The starting design was an 87-residue helical minibinder that laid its first two helices against a mostly helical patch of a tetratricopeptide repeat protein from Streptomyces.

Target sequence: MKDSVNAATGRAWLACDQPARAVPFLRSRVEATAPAYPRDHLYAVLDLADTVHQCGDGDQARELLDQAEGLIGTVNSQRMVHRFDALSSAVAAA

Starting binder: SNSEVEYFAEILEELLALLKKKLGKKQKKKIIAIIEKYEEKLNEAKSDEEIVDILVEMIIALFRASGANDDKKLKKYGEKAEKKMAQ

Computed backbone of the complex, before any changes:
């Protein structure tokens, strides 16, 4: 119901360098964009993965990146591929 | 209406993206307090009309707290919210 409100609120917390506070709103966005909207869902999953990584939760970040890997082939976006690769490398090195 | 909720939520997201580039520590504390206040109000809202009013107030508060009066895009987003509030 509040996908745009959840996205805006999560982005607000990220703009203030408060990733832990952003997590519940970004998680709600992942749930709201589930498989019917694969491009939007990929964006939401990568945003959440990046955010939980910033919070130090490498296990959650890896689980989300596994989901993103399954989605990346359904979108035709080099920007998203580069973002996925960069985040995967960062999470692996942590 | 739902379309107005989406319109002002998009303006809020764009304004916050611009603010991320400009925030200093003092302004960050002000922005955090504003977000806390309006998150609480959004949780209590019971209609799309209430959500729109809260988003409009939030955009105006964030714009004024930013101190970036000379940024054309930030000013444009603040003015859109102020116009809606005046209605």
């Amino acid at each position: 119901m509040k996908d745009s409100v959840n996205a805006a609120t999560g982005r607000a917390w990220l703009a203030c360098d408060q990733p832990a506070r952003a997590v519940p709103f970004l998680r709600s966005r992942v749930e709201a964009t589930a498989p019917a909207y694969p491009r939007d869902h990929l964006y939401a999953v990568l945003d959440l993965a990046d955010t939980v990584h910033q919070c130090g939760d490498g296990d959650q970040a890896r689980e989300l990146l596994d989901q993103a890997e399954g989605l990346i082939g359904t979108v035709n976006s080099q920007r998203m591929v580069h973002r996925f690769d960069a985040l995967s490398s960062a999470v692996a090195a942590a | 209406s739902n379309s107005e909720v989406e319109y002002f939520a998009e303006i809020l997201e764009e304004l916050l993206a611009l603010l991320k580039k400009k925030l200093g520590k003092k302004q960050k504390k002000k922005i955090i307090a504003i977000i806390e206040k309006y998150e609480e109000k959004l949780n209590e809202a019971k209609s799309d009309e209430e959500i729109v009013d809260i988003l409009v107030e939030m955009i105006i508060a964030l714009f004024r707290a930013s101190g970036a009066n000379d940024d054309k895009k930030l000013k444009k987003y603040g003015e859109k919210a102020e116009k809606k509030m005046a209605q």

All structures and binding effects here were predicted by computer, and none was measured in a lab.

On binder helix 1, A9, L12, E13, L16 and K20 followed the target's small residues S4, A7, A8, A12 and A15. On helix 2, I31, I32 and I35 covered the area around target A12, W13 and C16, and L42 met target V5. Binder K28 and E36 formed salt bridges with target D17 and R21, respectively, while binder E39 hydrogen-bonded to target W13. Every replacement below was made in the binder and compared with the current lead, initially this design.

The first mutant was E79->D, on helix 4, where the glutamate had no lasting contact with the target. Adding it was predicted to leave binding about the same. The aspartate made no lasting contact either, as one might expect so far from the interface. A salt bridge appeared between binder D48 and target K2, but the replacement was not kept.

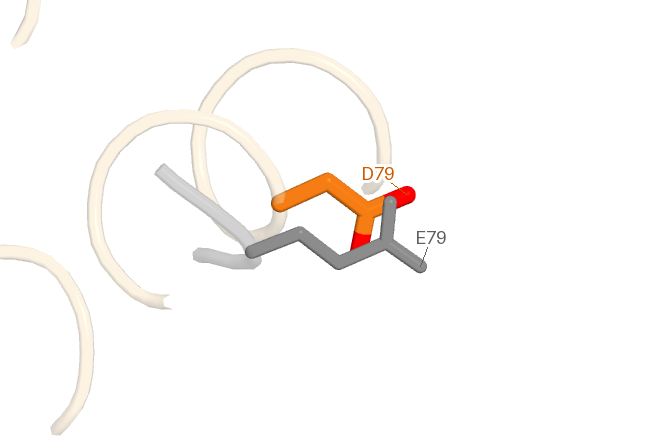
E79->D, with no target residue near enough to draw; close-ups show the old side chain in gray, the new in orange and target residues in blue. Here and below, any dashes link polar atoms that lie close in one sampled model; the description keeps to bonds found in a majority of the models.

L16->H changed a helix 1 leucine that rested on target A12. Afterward, the modelled binder held on more loosely than the current lead. It had no reliable bound position, so its contacts could not be read. A polar ring was probably a poor partner for an alanine methyl group.

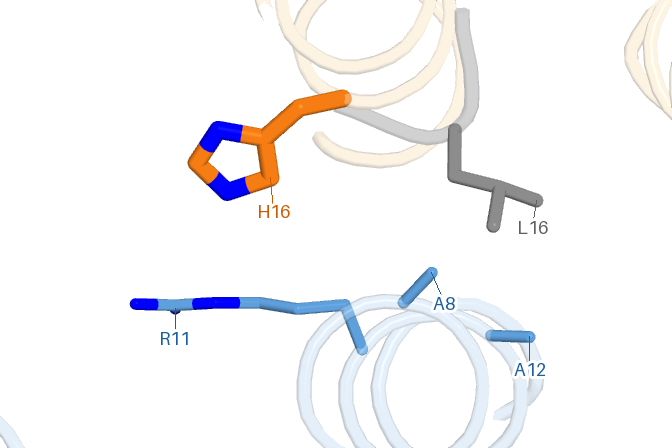
L16->H laid onto the earlier design's pose, with target A8, R11 and A12.

Next came V5->T on helix 1 with I51->F on helix 3. Both old residues grazed target V5, and the binder's valine also brushed target S4. The pair's predicted affinity trailed the current lead's by a wide margin, and no convincing complex emerged. Added polarity or crowding by the ring could have been responsible.

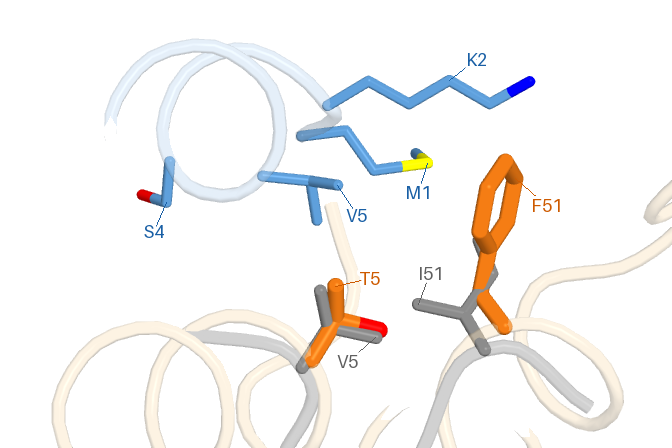
V5->T and I51->F, with target M1, K2, S4 and V5.

K20->L and E36->A replaced a lysine lying against target A15 and the glutamate that touched target W13 and paired with R21. Together they seemed unfavorable to binding in the model. The leucine reached target A15 and C16, while the alanine kept W13 but lost R21. Binder L12, E13 and K28 also lost packing against target A8, A7 and C16, respectively. The missing salt bridge was a plausible cause, though neither replacement was tested alone.

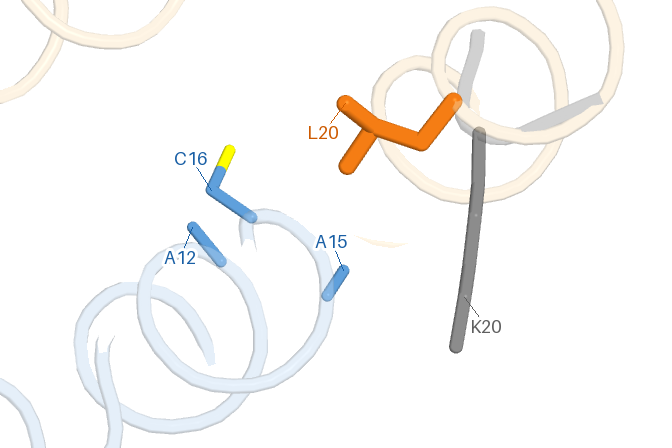
K20->L, with the old binder laid onto the new pose beside target A12, A15 and C16.

V5->I enlarged the binder valine that skimmed target S4 and V5. This form was predicted to grip about as tightly as the current lead and was set aside. The isoleucine leaned on target K2, but that contact at the rim apparently added little.

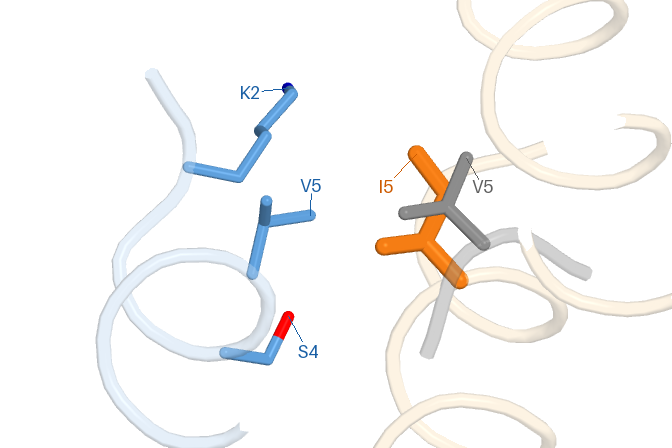
V5->I, with target K2, S4 and V5.

K28->I replaced the helix 2 lysine that lay against target C16 and D17, hydrogen-bonding to the backbone of the former and forming a salt bridge with the latter. Adding it made essentially no difference to computed binding, so the lysine stayed. Isoleucine retained only the packing against C16. The polar links may have been worth little, as often happens where water competes for them.

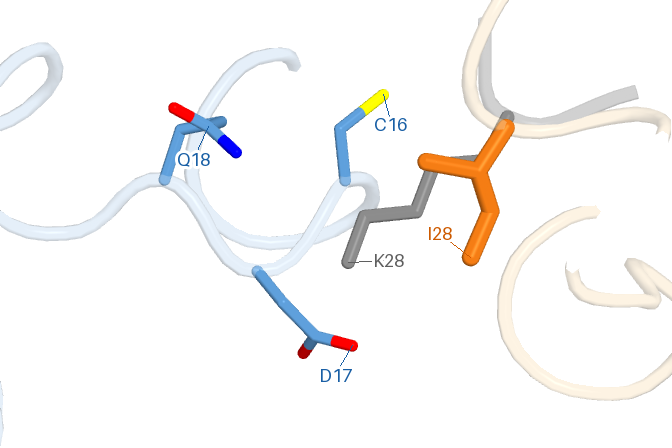
K28->I, with target C16, D17 and Q18.

L23->I changed a loop residue just within reach of target A15 and C16, while I32->W changed a helix 2 residue nestled among target W13, C16 and Q18. With both, the binder was expected to hold on more loosely than the current lead. Binder I23 made no stable contact, and W32 met target W13, Q18 and R21 but left C16. Binder N2 and D48 gained polar links to target K2, and binder E13 lost target A7. Poorer coverage of C16, through either replacement, may have been the cost.

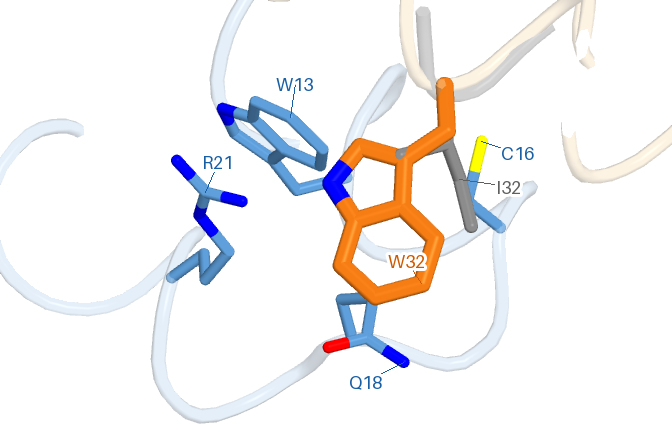
I32->W, with target W13, C16, Q18 and R21.

L12->F put a ring where a helix 1 leucine touched target A8. Its predicted affinity roughly equalled the current lead's, and it was not carried forward. The phenylalanine spanned target A8 and A12, and binder N2, V5 and D48 engaged target K2, while binder E13 lost target A7. There appeared to be room for the ring but no net reward.

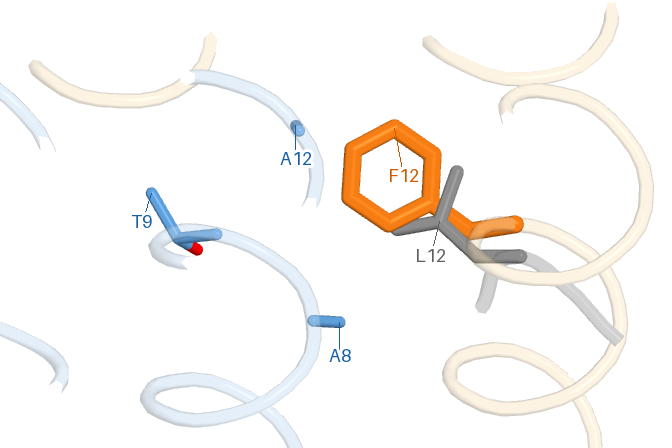
L12->F, with target A8, T9 and A12.

E6->M and L23->K altered residues that only brushed the target, the first at S4 and the second at A15 and C16. Placed in the current lead, they appeared unfavorable to predicted binding. The mutant could not be placed on the target with confidence. A charge beside that nonpolar patch might have hurt, but so might the loss of the glutamate.

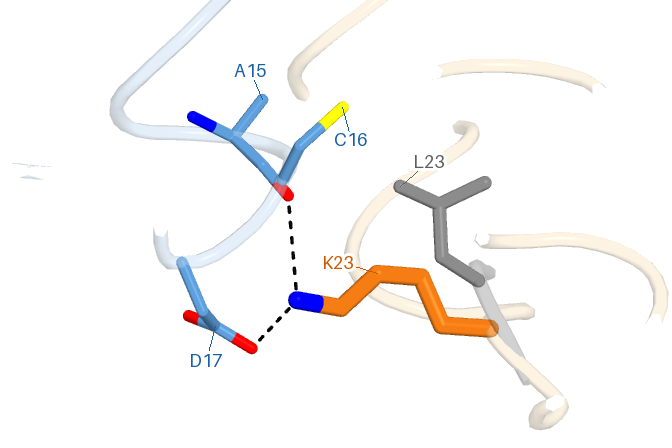
L23->K, with target A15, C16 and D17.

A9->E replaced the helix 1 alanine that sat against target S4. In the model, this form gripped far less tightly, and no dependable binding arrangement was found. The helices probably approached too closely here to admit a long, charged side chain.

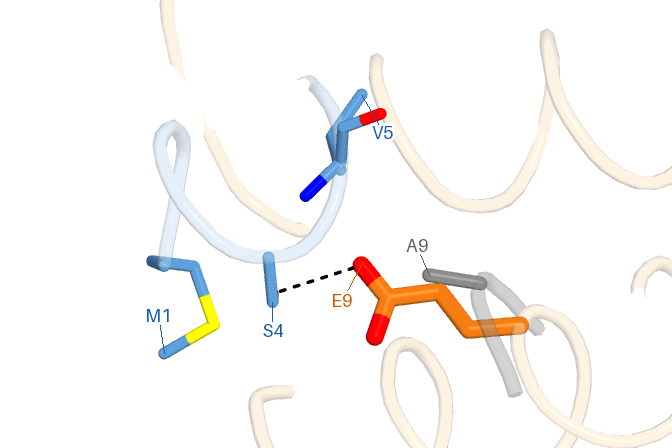
A9->E, with target M1, S4 and V5.

K28->H returned to the lysine that engaged target C16 and D17. Adding histidine was predicted to weaken binding. It only grazed C16, although binder V5 and D48 picked up target K2. Since isoleucine had given up the same polar links without penalty, the likelier problem was lost packing against C16.

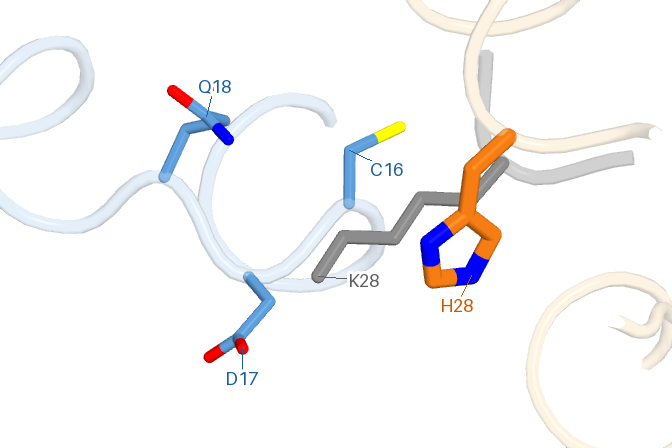
K28->H, with target C16, D17 and Q18.

I32->D put an acid in place of the isoleucine touching target W13, C16 and Q18. The modelled binder then held on far more loosely than the current lead, with no trustworthy bound structure. Aspartate presumably removed hydrophobic contact and brought a charge that was costly to bury.

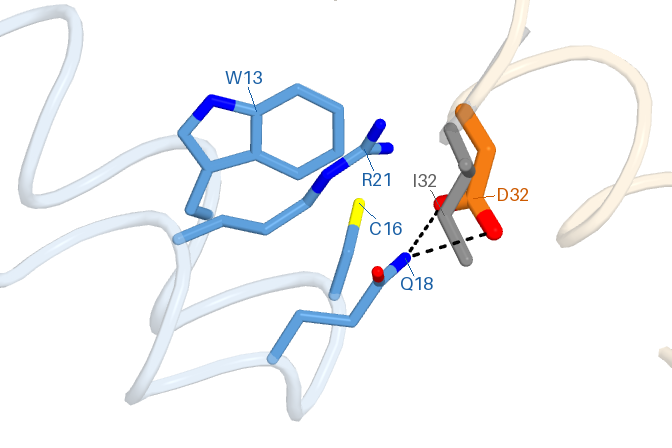
I32->D, with target W13, C16, Q18 and R21.

L12->V shortened the leucine on target A8, and E36->R reversed the charge beside target W13 and R21. Their computed affinity fell far behind the current lead's, and the binding position was uncertain. Repulsion from R21 would fit, given that the earlier mutant lacking binder E36 also suffered, but the smaller residue at position 12 could have contributed.

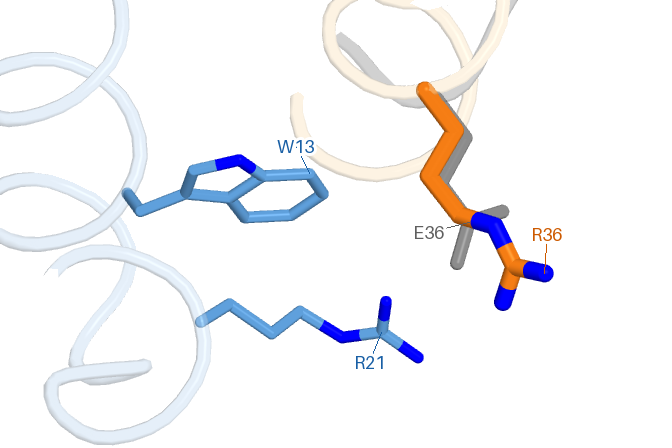
E36->R, with target W13 and R21.

L42->F enlarged the helix 2 leucine resting on target V5. It seemed strongly favorable to binding in the model, and this mutant became the current lead. The phenylalanine kept target V5 and also reached M1, suggesting that the ring covered nonpolar surface that leucine could not. Binder N2, V5 and D48 engaged target K2 as well, but they had done so with L12->F to no benefit, so the ring's own packing was the better explanation.

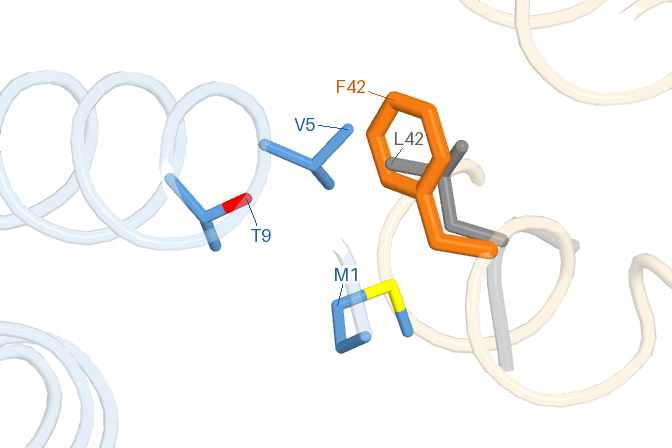
L42->F, with target M1, V5 and T9.

With F42 in place, F8->L on helix 1 and Y77->L on helix 4 replaced aromatics that had no persistent target contact. This form was predicted to grip far less tightly. Neither leucine engaged the target, yet binder N2 and V5 shifted from target K2 to M1, and binder E6 lost a hydrogen bond that the current lead made to target S4. The contacts alone hardly explained so large a drop; perhaps one or both rings supported the binder's fold.

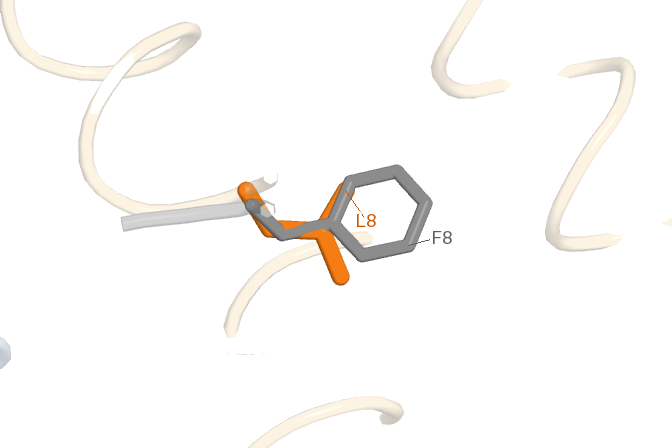
F8->L, with no target residue near enough to draw.

L19->V trimmed a helix 1 residue with no regular target contact, while I35->T changed a helix 2 residue lying on target A12 and W13. Adding the pair was predicted to tighten binding, and both joined F42 in the current lead. V19 still made no steady contact, and T35 kept the same partners. Elsewhere, binder L16, K28 and E39 gained packing against target R11, D17 and T9, respectively. Smaller side chains may have let the helices settle closer, though the credit could not be assigned to either one.

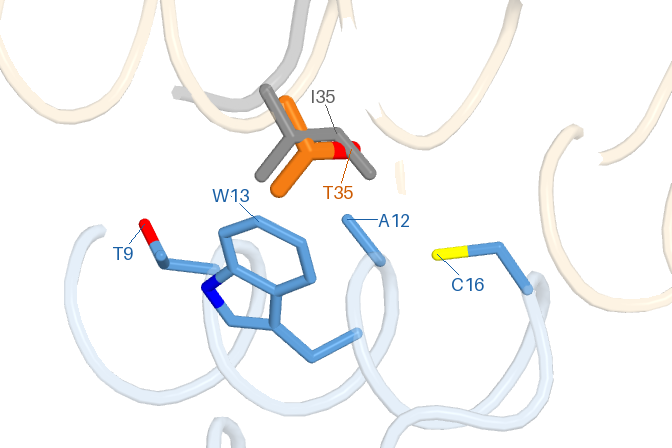
I35->T, with target T9, A12, W13 and C16.

L16->W enlarged the leucine that by then touched target R11, A12 and A15. Afterward, the binder was expected to hold on far more loosely than the current lead, and no credible complex formed in the model. Tryptophan was probably too bulky. Taken with the histidine result, this suggested that a flexible aliphatic side chain suited the spot better than a rigid ring.

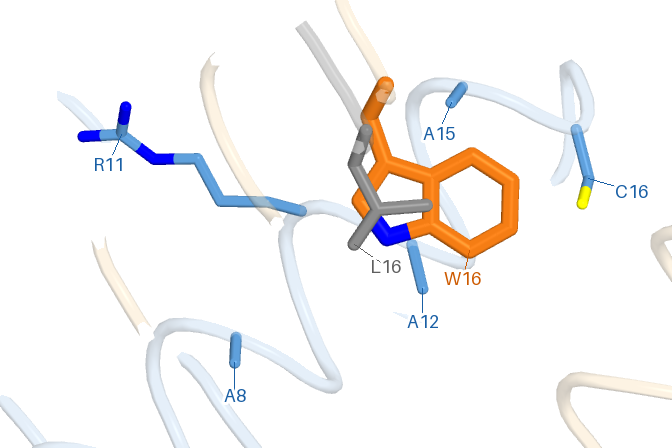
L16->W, with target A8, R11, A12, A15 and C16.

The best design overall carried L19->V, I35->T and L42->F. It had a confidently modelled interface and was predicted to bind far better than the start.

Final binder: SNSEVEYFAEILEELLALVKKKLGKKQKKKIIAITEKYEEKFNEAKSDEEIVDILVEMIIALFRASGANDDKKLKKYGEKAEKKMAQ

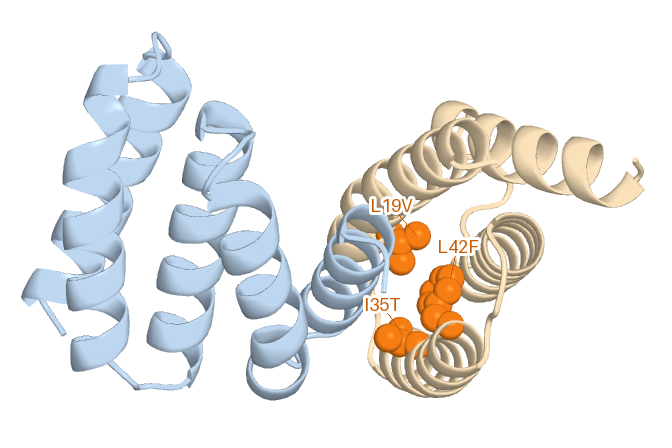
The final complex, with the target in pale blue, the binder in pale orange and the side chains from L19->V, I35->T and L42->F as orange spheres.

For this target, the predictions favored close, largely nonpolar packing from binder helices 1 and 2. The clearest gain came from phenylalanine at binder position 42, over target M1 and V5, with a further gain from V19 and T35 together. They also favored a small alanine at 9 against target S4, leucine at 16 over target A12, and isoleucine at 32 beside target C16. Position 28 accepted lysine or isoleucine, both of which packed against C16, while 12 tolerated phenylalanine and 5 isoleucine. An acid at 36 facing target R21 and leucine at 23 looked worth keeping, though only paired replacements tested them. Binder E39 retained its hydrogen bond to target W13 but was never varied.

The predictions argued against acids at binder positions 9 and 32, histidine or tryptophan at 16, and histidine at 28. They also disfavored V5->T with I51->F, L12->V with E36->R, and removing the F8 and Y77 rings together, even though neither ring made steady contact with the target.